Researcher: The binder covers a largely nonpolar surface of ferrous iron transport protein A, from a Gemmatimonadota bacterium, made of strands, loops and short helices.

The target is: MADRAEKGHWVDRDQAAPRDITLAEVPLDEEVILIRMDVAGDDLEPLLERGIVPGCRVCPVRHSPAGGPTVYRIDGSLVALRRETASCLCVSTALEAAGVLDPN

The starting nanobody is: QVQLVESGGGSVQAGGSLRLSCAASGNTSDIVIMGWFRQAPGKEREGVAALLTRSGTTYYADSVKGRFTVSLDNAKNTVYLQMNSLKPEDTALYYCAAYKAVRNSKGNPVSLDPYWGQGTQVTVSA

Co-folded model of the target and the binder:
């Protein structure tokens, strides 16, 4: 296998391919790193203004009752995000980030 | 484009220490994560340590906590891995990685691109 990494290529082809994991799938109190924002351009700037950028630390802290927004800690600030928004944010742990970004 | 050059690998007896270095050159702006991975023969590549360049926050695999330290010299764009109390299980090819923010046409950061070094061998004999 080439030493240069490309997303999704270091995993055995006969096994399930690595999947993008979204922020909506992260268990409470588990800190992750934002890798990619699959957010439409007009919806992107409000997130950036709150410090939601690739490389930031994100930790889900508390779910709201009745399926409302989840509160996330983002570099020390609290931000509530609806599930729809959190599902557009691809994340990984810092140690696994290379595996998600470096598929080779 | 970023080039990463590792150094400091070698052979050492169990209980010994090594310090790996990874110098980044080229367009090093927007590097937001630097870290170390390793791959032993017959095993999958695993993350060892990572550092967020802006905050200095560090992360370590459980197997190396308390023994390994990752650090960054911003002035030299160089990340280090100090490896103490080495064990034969630490024998692997160690890779440096850097993750650089990718910006869209409006200049807004939207994702990370990875860059890798060629690796430096660490061998720990019993």

How do they meet?

Modeller: The binder's CDR3 loop pairs backbone to backbone with the target strand carrying Ile35 and Met37. CDR2 lies by target Glu31, Ile33 and Arg57, and framework residues cover the helix around target Ala98. Numbering is sequential along each chain, not by an antibody scheme. All structures and binding effects here come from prediction, not laboratory measurement.

Researcher: The starting design is our baseline. In the model, does changing binder Leu112 to Tyr tighten or loosen the complex?

Modeller: It loosens the modelled complex greatly. Leu112, in CDR3, makes a backbone hydrogen bond with target Ile35 and nestles against Ile35, Pro54 and Leu101. The mutant has no reliable docked arrangement, so I can only infer that a long, rigid ring fits this spot poorly.

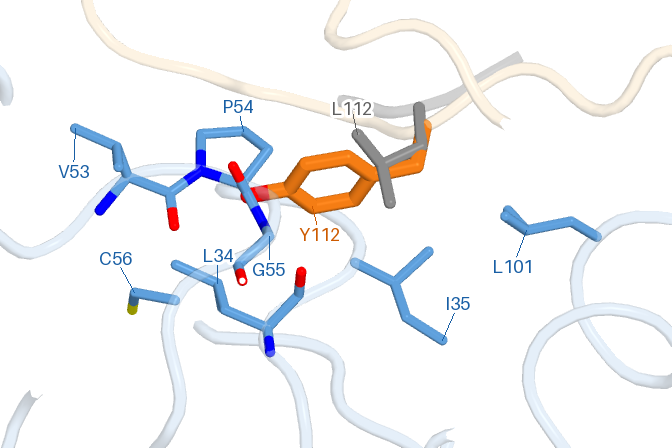
Leu112 to Tyr, overlaid on the earlier pose near target Ile35, Pro54 and Leu101, with the old side chain gray, the new one orange and target residues blue. These views use one predicted model apiece and draw its polar contacts as dashes; the description keeps to bonds found in a majority of the models.

Researcher: What's binder Pro114 to Ser likely to do to binding?

Modeller: Likely nothing. This CDR3 proline rests against target Leu101, while serine only grazes Leu101 and Asp102. That bit of packing seems dispensable, and the baseline keeps proline.

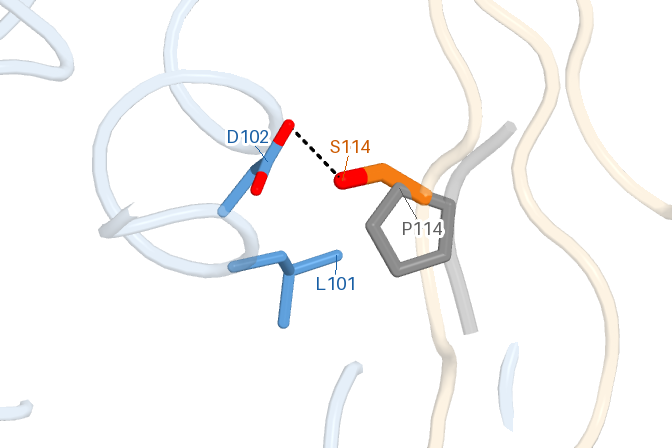
Pro114 to Ser, with target Leu101 and Asp102.

Researcher: Any binding penalty from binder Ala101 to Trp?

Modeller: None; it's a predicted bonus. The CDR3 alanine has no lasting contact with the target. Tryptophan reaches target Val53 and Pro54 and hydrogen-bonds to the Pro54 backbone, although binder Pro109 gives up touching Val53. The indole probably helps by offering a broad nonpolar face and a hydrogen bond donor together. This mutant becomes the baseline.

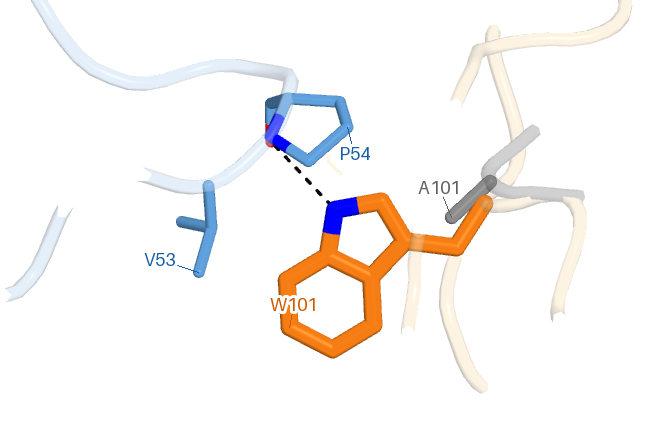
Ala101 to Trp, with target Val53 and Pro54.

Researcher: If you tried Lys106 to Arg in the binder, what would you anticipate?

Modeller: Essentially no change in predicted binding. The CDR3 lysine just brushes target Glu45, whereas arginine forms salt bridges with Asp42 and Glu45. Charge pairs near water often barely repay the cost of shedding it, which may apply here. Lysine stays.

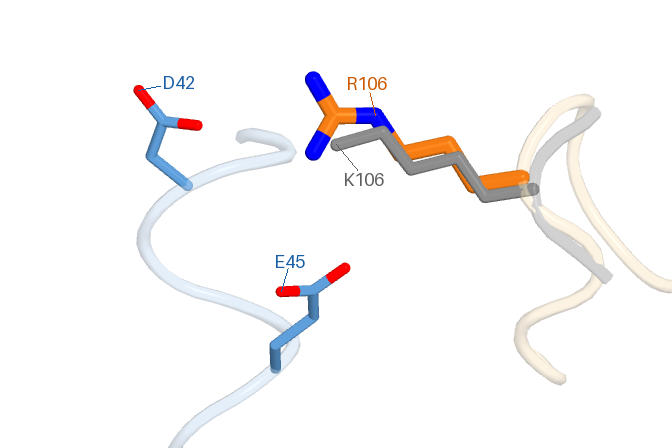
Lys106 to Arg, with target Asp42 and Glu45.

Researcher: Does binder Thr57 to Arg tighten or loosen the modelled complex?

Modeller: It loosens it in the model. The CDR2 threonine lies against the target's Arg57. The new arginine keeps that contact and gains a salt bridge with target Glu31, but it also brings two positive charges close together. Repulsion plausibly outweighs the bridge, and we keep threonine.

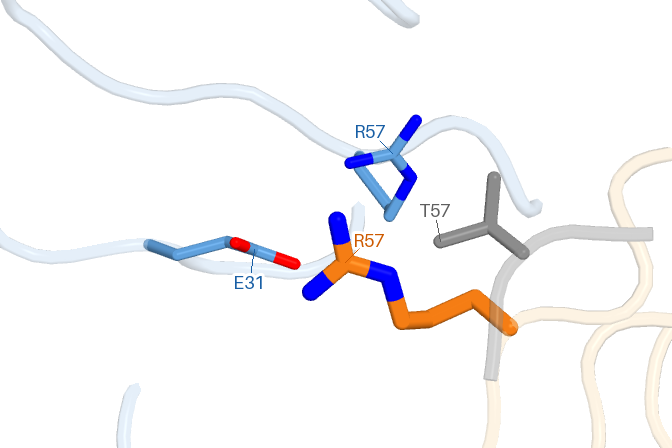
Binder Thr57 to Arg, with target Glu31 and Arg57.

Researcher: With Trp101 now in the binder, what's Pro114 to Ser likely to do?

Modeller: Again, likely nothing. Here proline touches target Leu101 and Pro103, while serine has only a glancing contact with Trp10. Losing the proline's packing makes little difference in either background, and the baseline stands.

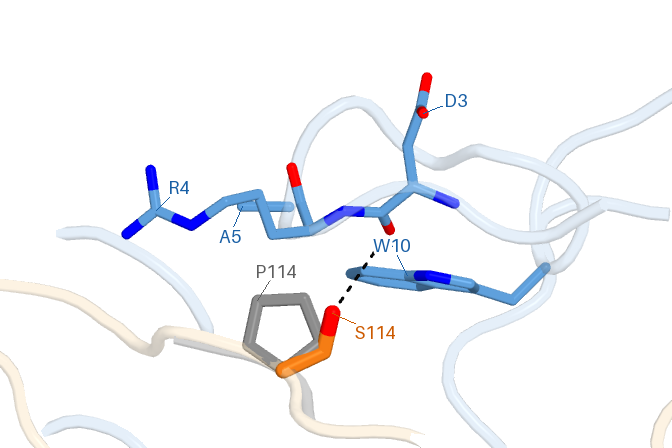
Pro114 to Ser, with the old binder overlaid on the new pose, near target Asp3, Arg4, Ala5 and Trp10.

Researcher: Is there a binding penalty from binder Tyr59 to Met?

Modeller: None predicted, and no bonus either. This CDR2 tyrosine hydrogen-bonds to target Glu31 and lies against Ile33, Ala94 and Leu95. Methionine retains only the Ile33 contact, so the tyrosine seems to matter less than its contacts suggest. It stays in the baseline.

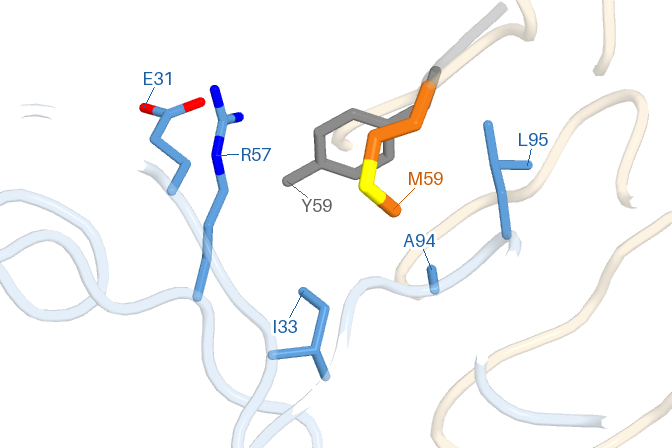
Tyr59 to Met, with target Glu31, Ile33, Ala94 and Leu95.

Researcher: What would you anticipate from Pro109 to Asp in the binder?

Modeller: A decline in predicted binding. The CDR3 proline sits against target Leu48 and Pro54. Aspartate ends up near the like-charged target Asp38, and the binder shifts. Binder Val32 and Arg54 find new contacts, but the hydrogen bonds from Tyr59 and Trp101 go, as does Asn108's contact with target Leu48. Repulsion may contribute, along with losing a compact ring that shapes the loop. We keep proline.

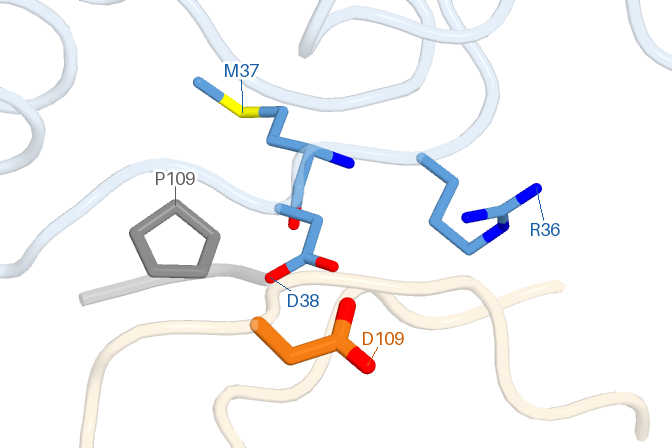
Pro109 to Asp, with the old binder overlaid on the new pose, near target Arg36, Met37 and Asp38.

Researcher: And binder Pro109 to Met: a tighter or looser complex?

Modeller: Much looser, in the model. The proline's fit against target Leu48 and Pro54 gives way to no dependable pose at all. Methionine is nonpolar and uncharged, so charge can't explain both mutants. I infer that proline's shape or backbone restraint matters, and it stays.

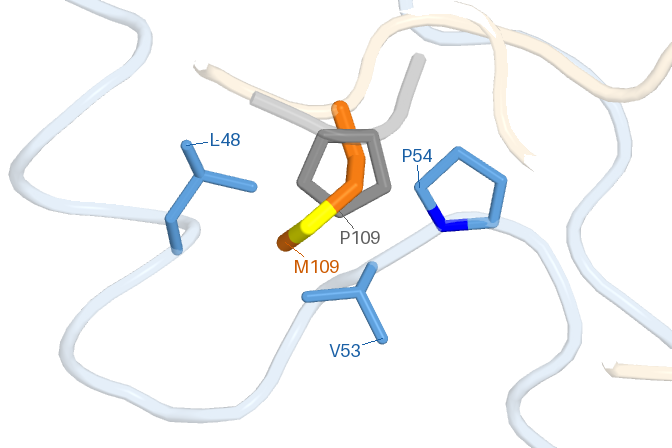
Pro109 to Met, with target Leu48, Val53 and Pro54.

Researcher: What's binder Tyr99 to Leu likely to do to binding?

Modeller: Likely enhance it. The CDR3 tyrosine touches target Ala97 and Leu101 and hydrogen-bonds to the backbone of Ala98. Leucine gives up that bond but fits against all three residues, and binder Pro114 gains contact with target Ala98 and Asp102. A smaller aliphatic side chain may let the loop settle more snugly on this helix. This mutant is the new baseline, carrying Leu99 and Trp101.

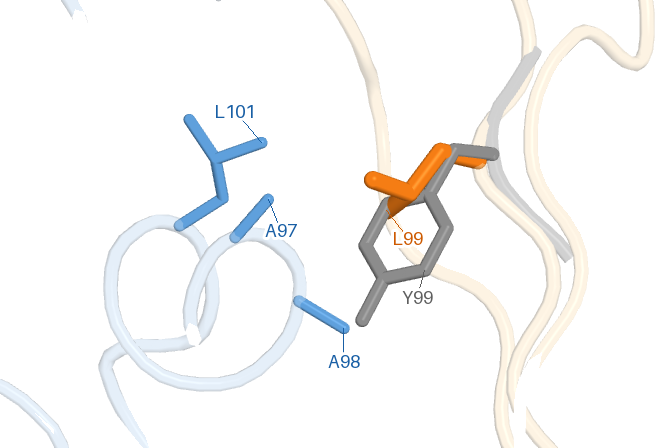
Tyr99 to Leu, with target Ala97, Ala98 and Leu101.

Researcher: Any penalty from binder Leu52 to His?

Modeller: None predicted, nor any bonus. Leu52, in CDR2, touches target Ile33 and Arg57. Histidine keeps Arg57 and trades Ile33 for a hydrogen bond to the target's Gly55 backbone. Meanwhile the binder's own Ile33 meets target Ile33, binder Phe37 gains contacts, and binder Leu112 loses target Leu101. These exchanges seem to cancel, so leucine stays.

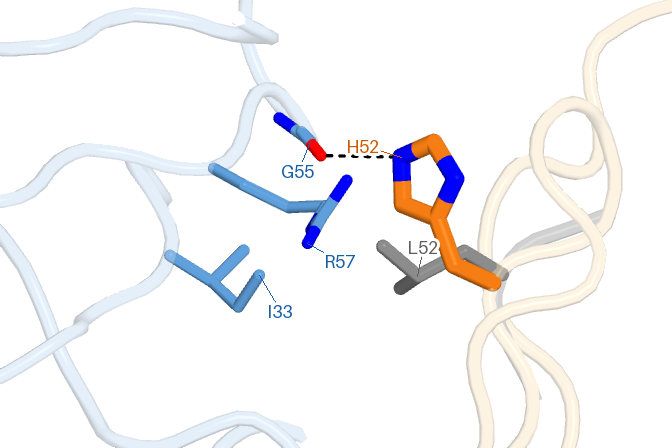
Leu52 to His, with target Ile33, Gly55 and Arg57.

Researcher: If you tried Lys106 to Tyr in the binder, what would you expect?

Modeller: Essentially the same predicted binding. Lysine's faint contact with target Glu45 disappears, and tyrosine finds no steady partner. Together with the arginine mutant, this suggests position 106 contributes little. The baseline is unchanged.

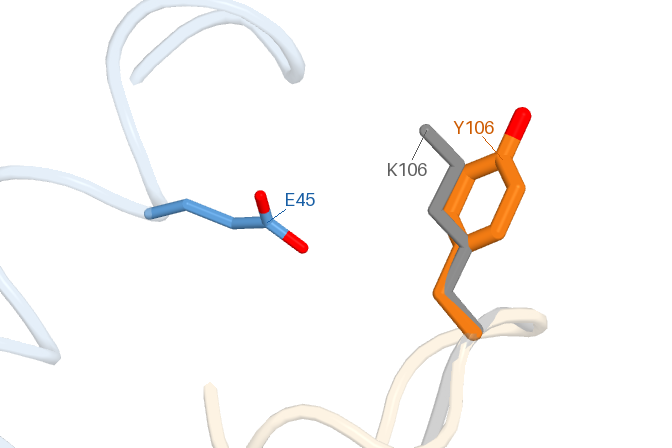
Lys106 to Tyr, with target Glu45.

Researcher: Does binder Leu112 to Pro tighten or loosen the complex?

Modeller: It's predicted to loosen it severely, leaving no trustworthy pose. Proline lacks the backbone NH used in strand pairing, so it probably disrupts the link to target Ile35. It also has less reach than leucine toward target Pro54 and Leu101. We keep leucine.

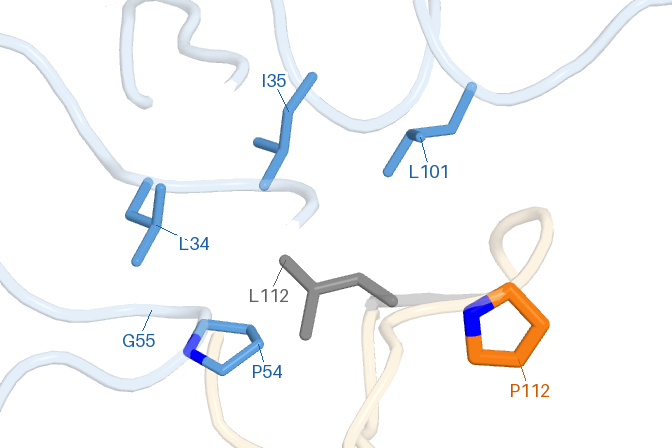
Leu112 to Pro, overlaid on the earlier pose near target Ile35, Pro54 and Leu101.

Researcher: What's binder Val110 to His likely to do?

Modeller: Likely nothing to binding. Both residues make the same backbone hydrogen bond from CDR3 to target Met37. Histidine adds contact with target Leu44, binder Asn108 bonds to Glu45, and binder Pro109 touches Leu48, while binder Pro114 loses Ala98. The backbone seems to do the main work here, and valine stays.

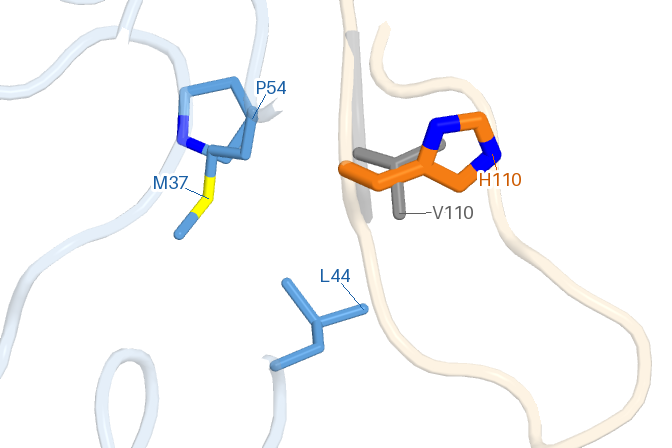
Val110 to His, with target Met37, Leu44 and Pro54.

Researcher: Any binding penalty from binder Leu112 to Trp?

Modeller: Yes, a large predicted penalty. Tryptophan keeps leucine's neighbours and also reaches target Ile33, Gly55 and Ala97, but the backbone bond to Ile35 is gone. Binder Leu99 loses target Leu101, and binder Pro114 loses Ala98 and Asp102. The bulky ring seems to wedge the loop away. Tyrosine, proline and tryptophan all point to a site needing both a leucine-sized side chain and intact strand pairing, so Leu112 stays.

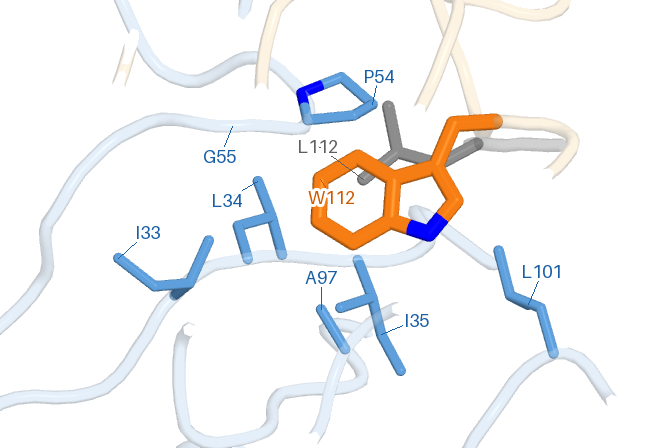
Leu112 to Trp, with target Ile33, Ile35, Pro54, Gly55, Ala97 and Leu101.

Researcher: What would you anticipate from Arg54 to Asn in the binder?

Modeller: Essentially no change in the prediction. This CDR2 arginine only skims target Val53, Gly55, Cys56 and Asp75, so there is little to lose. Asparagine makes no persistent contact, and binder Phe37 picks up target Glu96 and Gly99 without evident benefit. Arginine stays.

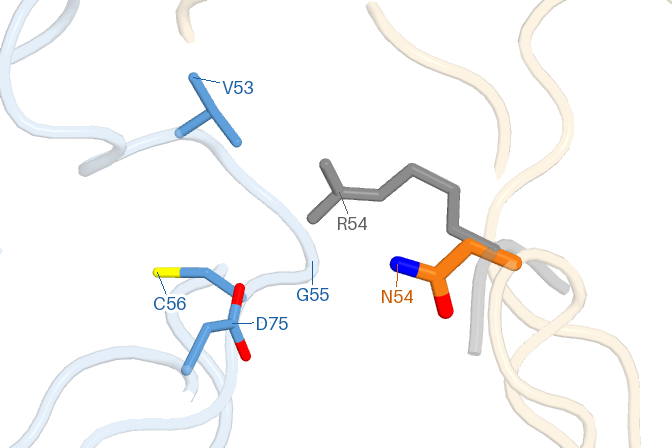
Arg54 to Asn, with target Val53, Gly55, Cys56 and Asp75.

Researcher: Does binder Tyr59 to Lys tighten or loosen the complex?

Modeller: Neither; modelled binding is about the same. Lysine turns the hydrogen bond with target Glu31 into a salt bridge, keeps Ala94 and loses Leu95. Binder Phe37 gains target Gly99, and binder Pro114 loses Ala98. As with methionine, the position looks tolerant, and tyrosine stays.

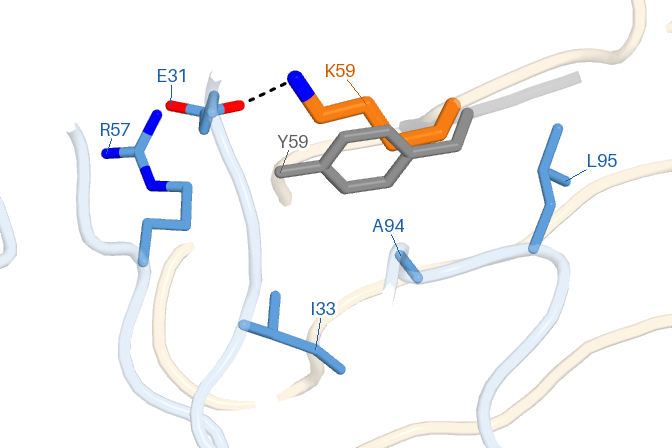
Tyr59 to Lys, with target Glu31, Ala94 and Leu95.

Researcher: Which design comes out best overall?

Modeller: The one combining Ala101 to Trp with Tyr99 to Leu. Its predicted binding is far better than the starting design's, and its interface is modelled with confidence.

Its sequence is: QVQLVESGGGSVQAGGSLRLSCAASGNTSDIVIMGWFRQAPGKEREGVAALLTRSGTTYYADSVKGRFTVSLDNAKNTVYLQMNSLKPEDTALYYCAALKWVRNSKGNPVSLDPYWGQGTQVTVSA

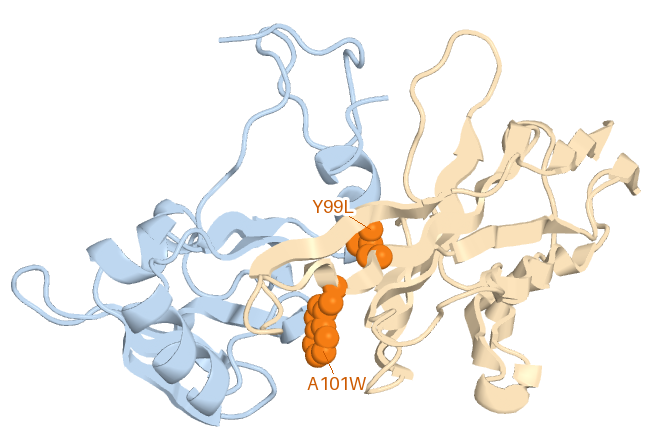
The whole final complex, with the target pale blue, the binder pale orange and the changed side chains, Leu99 and Trp101, as orange spheres.

Researcher: So what does this target want from a binder?

Modeller: The predictions favor a CDR3 that pairs with the target's strand and closely fits the nonpolar surface beside it. Binder positions 110 and 112 supply backbone bonds to target Met37 and Ile35. Position 112 does best with leucine, position 109 with proline against target Pro54, position 99 with leucine against the Ala97 to Leu101 helix, and position 101 with tryptophan over target Val53 and Pro54. Binder Phe37 and Trp116 also cover that helix, though their importance is untested.

Binder positions 52, 54, 59, 106, 110 and 114 tolerate the changes tried, and added salt bridges bring no predicted gain. The predictions argue against large rings or proline at 112, replacing Pro109, and placing like charges beside target Arg57 or Asp38.